A phenylalanine on a target helix sits in the middle of this binding site, with hydrophobic neighbors beside it and charged residues around the edge. The target is an HTH cro/C1-type domain-containing protein, and the binder is a nanobody. All structures and binding effects described here are inferred by computation rather than observed.

Target sequence: MQVRTRIQELRKQGKITQEELADALGVTRQTIISLENGKYNASLQLAYKIARFFDKTIEEVFLFEEEETVCG

Starting nanobody: QVQLQESGGGLVQAGGSLRLSCAASGTDFSKSTMGWYRQAPGKQREWVAGISRSGFTLYADFVKGRFTISRDNAKNTVFLQMNSLKPEDTAVYYCNRIAGDSLGSPDPWGKGTQVTVSS

Backbone model:
């Protein structure tokens, strides 16, 4: 299952490499790459740490495809 | 225009301590995740630590346990307490915004503050 994320955007804005973020979170660089490509389901704890570090909610970072656009 | 002023660097012997400060003008740090970075001669700048608006912290693996990042939002200031310094910590240290409300352009870097750790 793919879940689009804003992790790459936020990480690059913060000038943090994939390896640096991975090490700080206690995961592998491949885990960060997979999250950025939507190929990995983060644990709730990992998703929370990422979101809180960037001052976002989990839903602002992990974008689920079932959202509907209100026509207005 | 954002202006960042790092201070508190100096020459210290291995095992010593320094406290760095980062004062900002032209932006509101209270709504941003702030970070410290460093750059040693001949190397790329690397991230050291970050602190979210609410105080959630992350540290680079090489730093955990020796440095503590903190903030004083009323003074628009971020600090880095560095203990147990090692010669490999020798670098110019910079602060900058990691994340916050979307504002467009990236913040410019300040001059940095030199930290030199002698063996």
């Amino acid at each position: 299952m793919q879940v689009r994320t804003r992790i790459q955007e936020l990480r690059k804005q913060g000038k943090i490499t994939q390896e640096e973020l991975a090490d700080a979170l206690g995961v592998t660089r491949q885990t960060i790459i997979s999250l950025e490509n939507g190929k990995y389901n983060a644990s709730l704890q990992l998703a929370y740490k990422i979101a809180r570090f960037f001052d976002k909610t989990i839903e602002e970072v992990f974008l689920f495809e079932e959202e509907e656009t209100v026509c207005g | 225009q954002v202006q960042l002023q790092e201070s508190g660097g100096g020459l210290v012997q291995a095992g010593g301590s320094l406290r760095l400060s980062c004062a900002a003008s032209g932006t509101d740090f209270s709504k941003s995740t702030m970070g410290w970075y460093r750059q040693a001669p001949g190397k790329q700048r690397e991230w050291v630590a970050g602190i979210s608006r609410s105080g959630f912290t992350l540290y680079a693996d090489f730093v955990k346990g020796r440095f503590t990042i903190s903030r004083d939002n009323a003074k628009n200031t971020v600090f880095l307490q560095m203990n147990s310094l090692k010669p490999e910590d020798t670098a110019v240290y910079y602060c900058n915004r990691i994340a916050g409300d979307s504002l467009g352009s990236p913040d410019p870097w300040g001059k940095g503050t030199q930290v030199t750790v002698s063996s």

That phenylalanine is the target's F53, initially surrounded by the binder's T33, W47, S52, F56, L58 and I98. Numbering is sequential along each chain, not an antibody scheme. Mutations are always in the binder, and each design is compared with its parent, the best so far.

## Positions 50 and 51

What do G50Y and I51M do in CDR2? Their predicted effect is strongly negative. Both original residues only graze the target's F53, and the mutant cannot be placed reliably. A tyrosine may need more room than glycine leaves, though either mutation could be responsible.

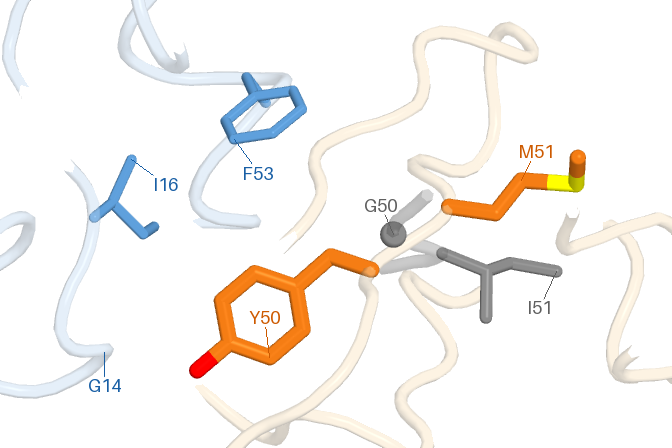
G50Y and I51M near target G14, I16 and F53, with old side chains gray, new ones orange and target residues blue. In every panel, a dashed line is a polar contact in that particular model; a bond that most other predictions lack is treated as absent in the text.

## Two tryptophans

How does CDR2 take F56W with L58W? The modelled interface deteriorates sharply. In the parent, F56 lies against target K49, R52 and F53, and L58 against target L25 and F53. No dependable binding mode emerges, perhaps because two bulky rings crowd this surface.

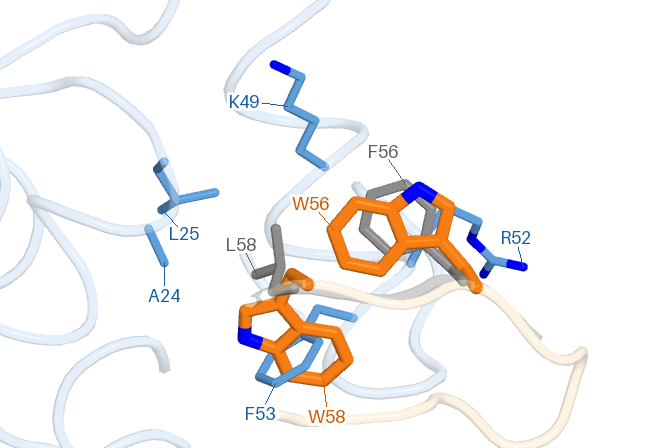
F56W and L58W overlaid on the parent's pose, near target L25, K49, R52 and F53.

## Along CDR2

What about G50H, S52T and Y59D? The result is a much poorer predicted binder, with an uncertain pose. Binder S52 rests on target F53, while G50 and Y59 brush target F53 and A24, respectively. Histidine and threonine both add bulk near the ring, a possible source of strain.

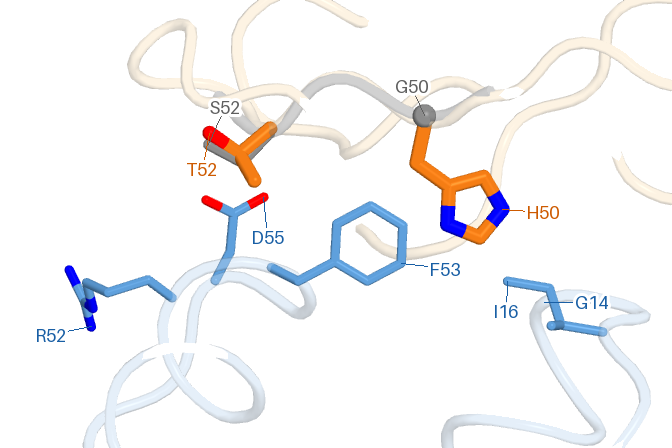
S52T and G50H overlaid on the parent's pose, near target I16, F53 and D55.

## Aspartate, proline and phenylalanine

How do S32D, S52P and L58F fare? The combination is computed to be highly unfavorable, and its position on the target is unresolved. S32D puts a negative charge in CDR1 near target D55. Proline may also distort CDR2, while L58F alters another contact with target F53.

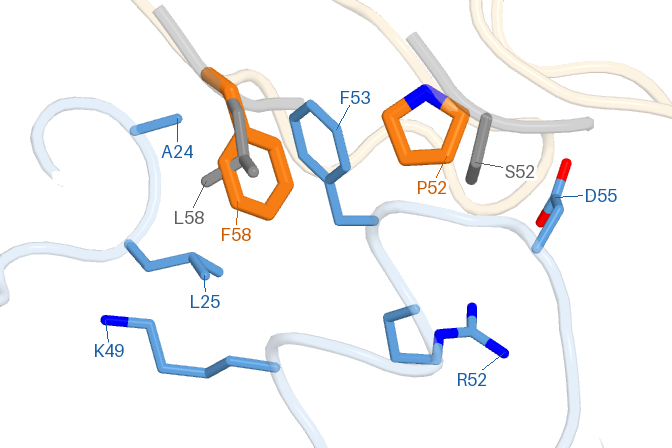
L58F and S52P near target L25, F53 and D55.

## Positions 56, 58 and 96

What follows from F56I, L58K and N96V? The design is a far poorer predicted binder and has no trustworthy placement. Lysine brings a charge to where leucine meets the target's hydrophobic L25 and F53, which is plausibly costly. The loss of the ring at 56 could also matter, as could changing CDR3's N96, which skims target K15.

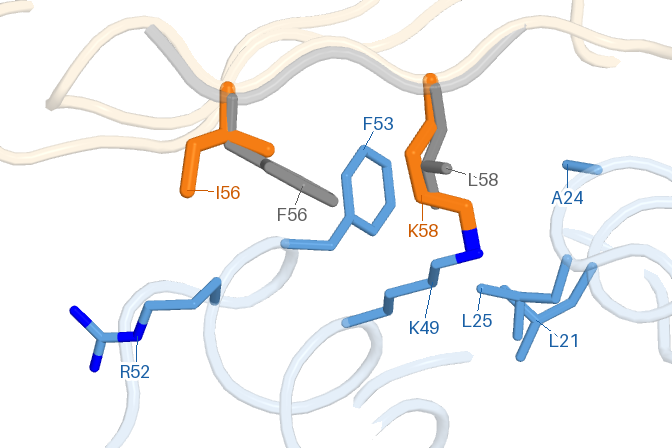
F56I and L58K overlaid on the parent's pose, near target L25, K49, R52 and F53.

## Leucine and glutamine

What happens with F56L and A99Q? The predicted effect is heavily negative. Binder L56 still reaches target K49, R52 and F53. In CDR3, however, A99's snug contact with target F54 gives way to glancing ones with target L10, Q13, F54 and K56. A long polar side chain may suit this spot less well, although leucine could share the blame.

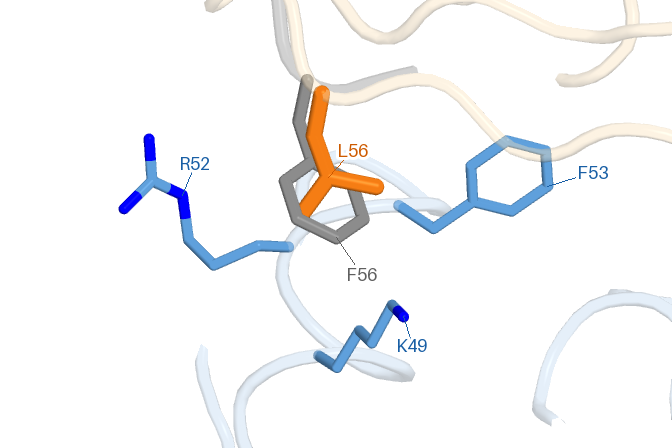
F56L beside target K49, R52 and F53.

## Branched side chains

How do T33I and F56V affect the complex? The modelled interface deteriorates badly, leaving no credible pose. T33 in CDR1 sits against target F53 and hydrogen-bonds to its backbone and to target D55. Isoleucine lacks the hydroxyl for those side-chain bonds, and valine offers less surface than F56.

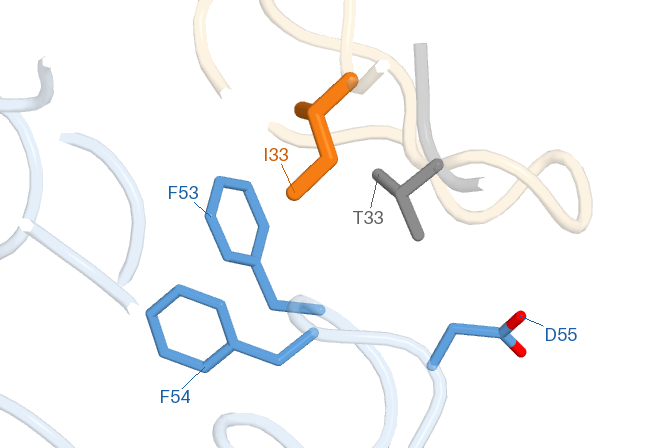
T33I near target F53, F54 and D55.

## Changing the charge of CDR2

What comes of R53S with F56E? The pair is computed to be favorable. Binder S53 keeps the backbone hydrogen bond that arginine makes to target D55 and adds a side-chain bond. Binder E56 gives up packing against target K49 and F53 but forms a salt bridge with target R52. Either new interaction could explain the gain, and this design becomes the parent.

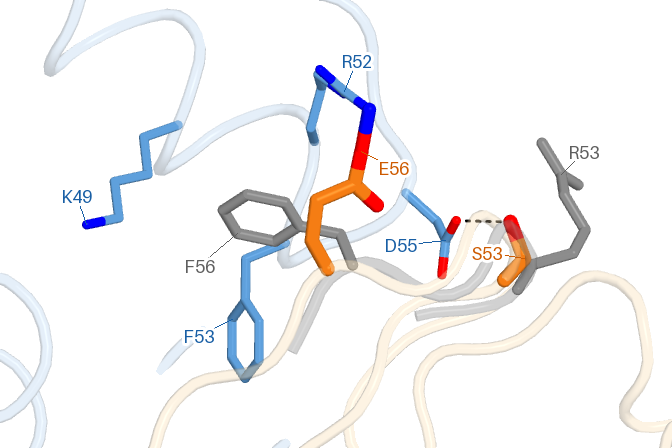
F56E and R53S near target K49, R52, F53 and D55.

## Positions 52 and 97

How does this parent respond to S52K and R97Y? The modelled interface deteriorates severely, and the pose is unreliable. R97 in CDR3 has no lasting target contact, whereas binder S52 lies directly against target F53. A long charged lysine may not fit there.

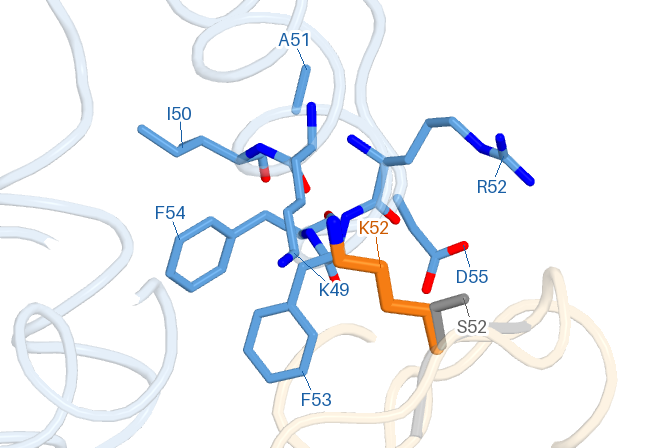
S52K overlaid on the parent's pose, near target R52, F53 and D55.

## Three CDR2 side chains

What do S52F, S53R and E56H bring? Their predicted effect is very negative, with no convincing arrangement of the complex. They remove the serine hydroxyl that bonds to target D55 and the glutamate that pairs with target R52. The new ring at binder position 52 may also crowd target F53.

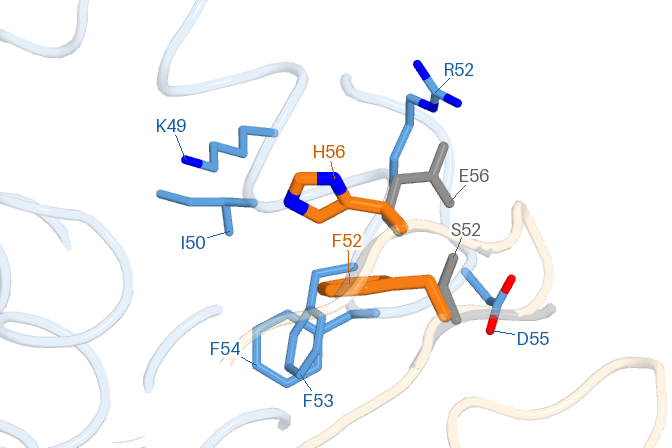
S52F and E56H overlaid on the parent's pose, near target R52, F53 and D55.

## Positions 31, 56 and 57

Where do K31L, E56F and T57A lead? They yield a better predicted binder, which becomes the parent. The restored F56 trades the salt bridge for packing against target K49, R52 and F53, while binder S53 stays. Binder L31 only grazes target D55, as lysine did, and position 57 has no steady contact before or after. The ring's broader packing is a plausible reason, but it is not tested alone.

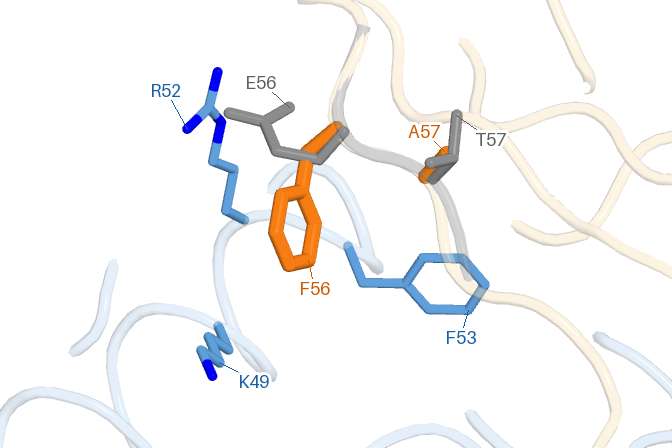
E56F and T57A near target K49, R52 and F53.

## Positions 104 and 105

Do G104S and S105E matter in CDR3? Their predicted effect is roughly neutral, so the parent stays. Neither position engages the target consistently, with the old side chains or the new.

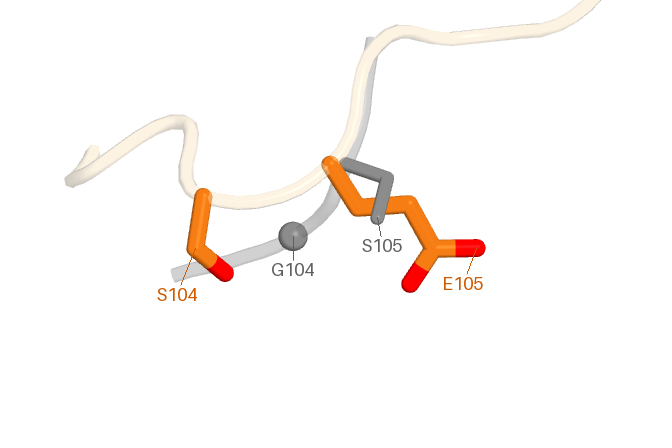
G104S and S105E, with the parent overlaid on the new pose and no target residue close enough to draw.

## Valine, histidine and leucine

What is the effect of S53V, F56H and I98L? The set is computed to be strongly unfavorable, and the pose is left in doubt. Valine cannot make serine's side-chain bond to target D55, and histidine is more polar than F56. Leucine also reshapes the CDR3 side chain that nestles among target G14, I16, F53 and F54.

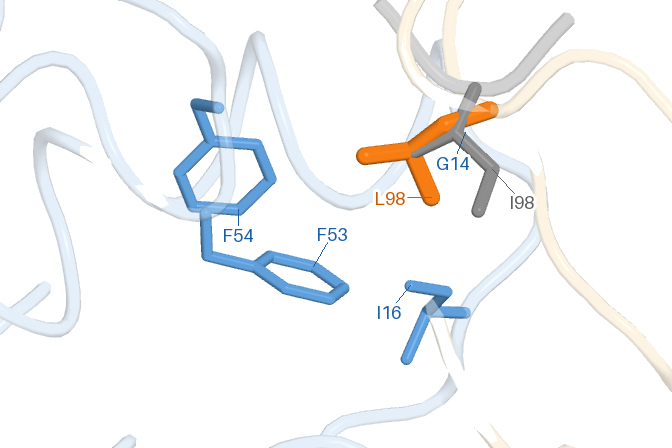
I98L near target G14, I16, F53 and F54.

## Arginine and glycine

What happens with I51R and S52G? The design is a much poorer predicted binder. Binder R51 skims target F53 as isoleucine did, but G52 replaces serine's packing with faint contacts to target F53 and D55.

Elsewhere, binder F56 leaves target F53 and picks up Y48, and binder T33 loses its backbone bond to target D55. Binder I98 gains a backbone bond to target G14, and binder D61 no longer sits near the like charge of target D23, but these changes apparently fail to compensate. Serine may help hold CDR2 against the central ring.

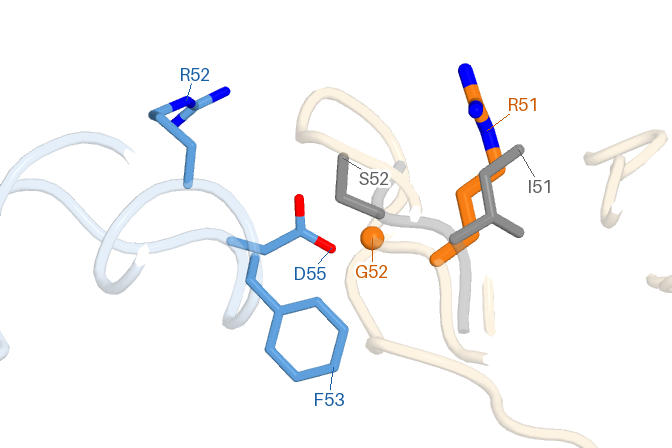
S52G and I51R near target R52, F53 and D55.

## Positions 103 and 104

How about L103A with G104S? The modelled interface is essentially unchanged, and the parent is kept. These CDR3 positions make no persistent target contact in either design.

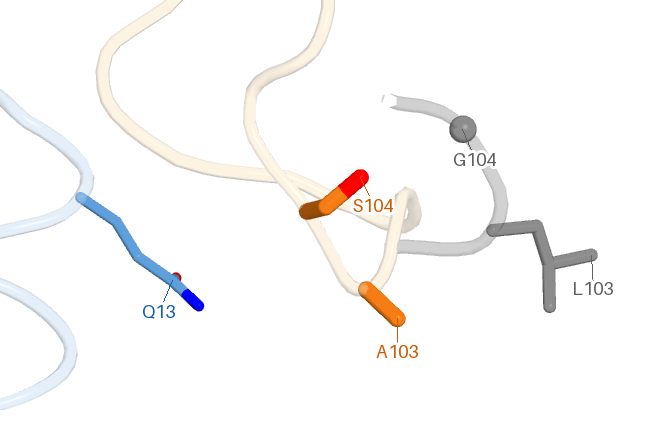
L103A and G104S near target Q13, with the parent overlaid on the new pose.

## Positions 58 and 98

What do L58W and I98L do together? The predicted effect is sharply negative, with no reliable pose. Binder L58 fits against target A24, L25 and F53, and binder I98 also meets F53. Extra bulk at one position and shifted branching at the other may spoil the packing.

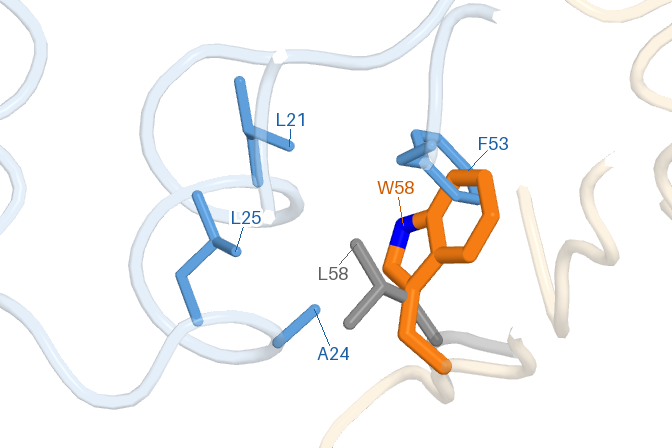
L58W overlaid on the parent's pose, near target L21, A24, L25 and F53.

## The resulting design

The best design carries K31L, R53S and T57A, with F56 restored. It is a far better predicted binder than the start, and its interface is modelled with confidence.

Final sequence: QVQLQESGGGLVQAGGSLRLSCAASGTDFSLSTMGWYRQAPGKQREWVAGISSSGFALYADFVKGRFTISRDNAKNTVFLQMNSLKPEDTAVYYCNRIAGDSLGSPDPWGKGTQVTVSS

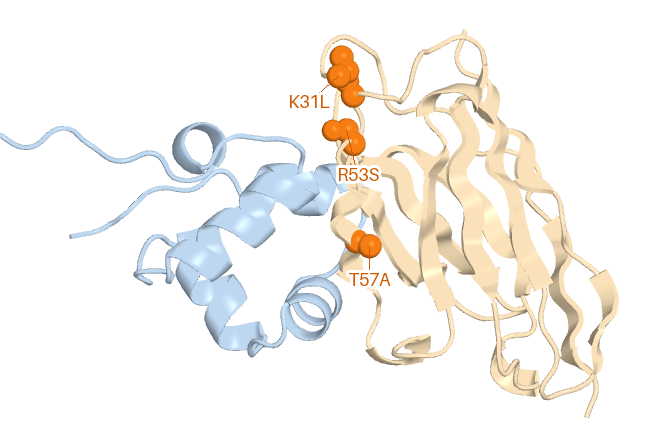
The final complex, with the target pale blue, the binder pale orange and side chains that differ from the start as orange spheres.

## What this target wants

The predictions favor close hydrophobic packing around target F53 and its neighbors, supplied by binder F56, L58, I98 and A99. Glutamate at 56 also appears in an improved design, paired with target R52. In the framework, binder W47 covers target I16, E20 and A24, while binder Y37 and W109 meet target K15, though none of these three is varied.

At the polar edge, the models favor small hydroxyl-bearing side chains. Binder T33 and S53 bond to target D55, binder S54 bonds to target R52, and binder S52 rests on target F53. Binder positions 103 to 105 seem tolerant of the changes tried.

Because mutations come in groups, the cautions are inferences. The predictions argue against enlarging binder G50, replacing S52, putting bulk or charge at 58, reshaping I98, lengthening A99, or removing the hydroxyls that face target D55.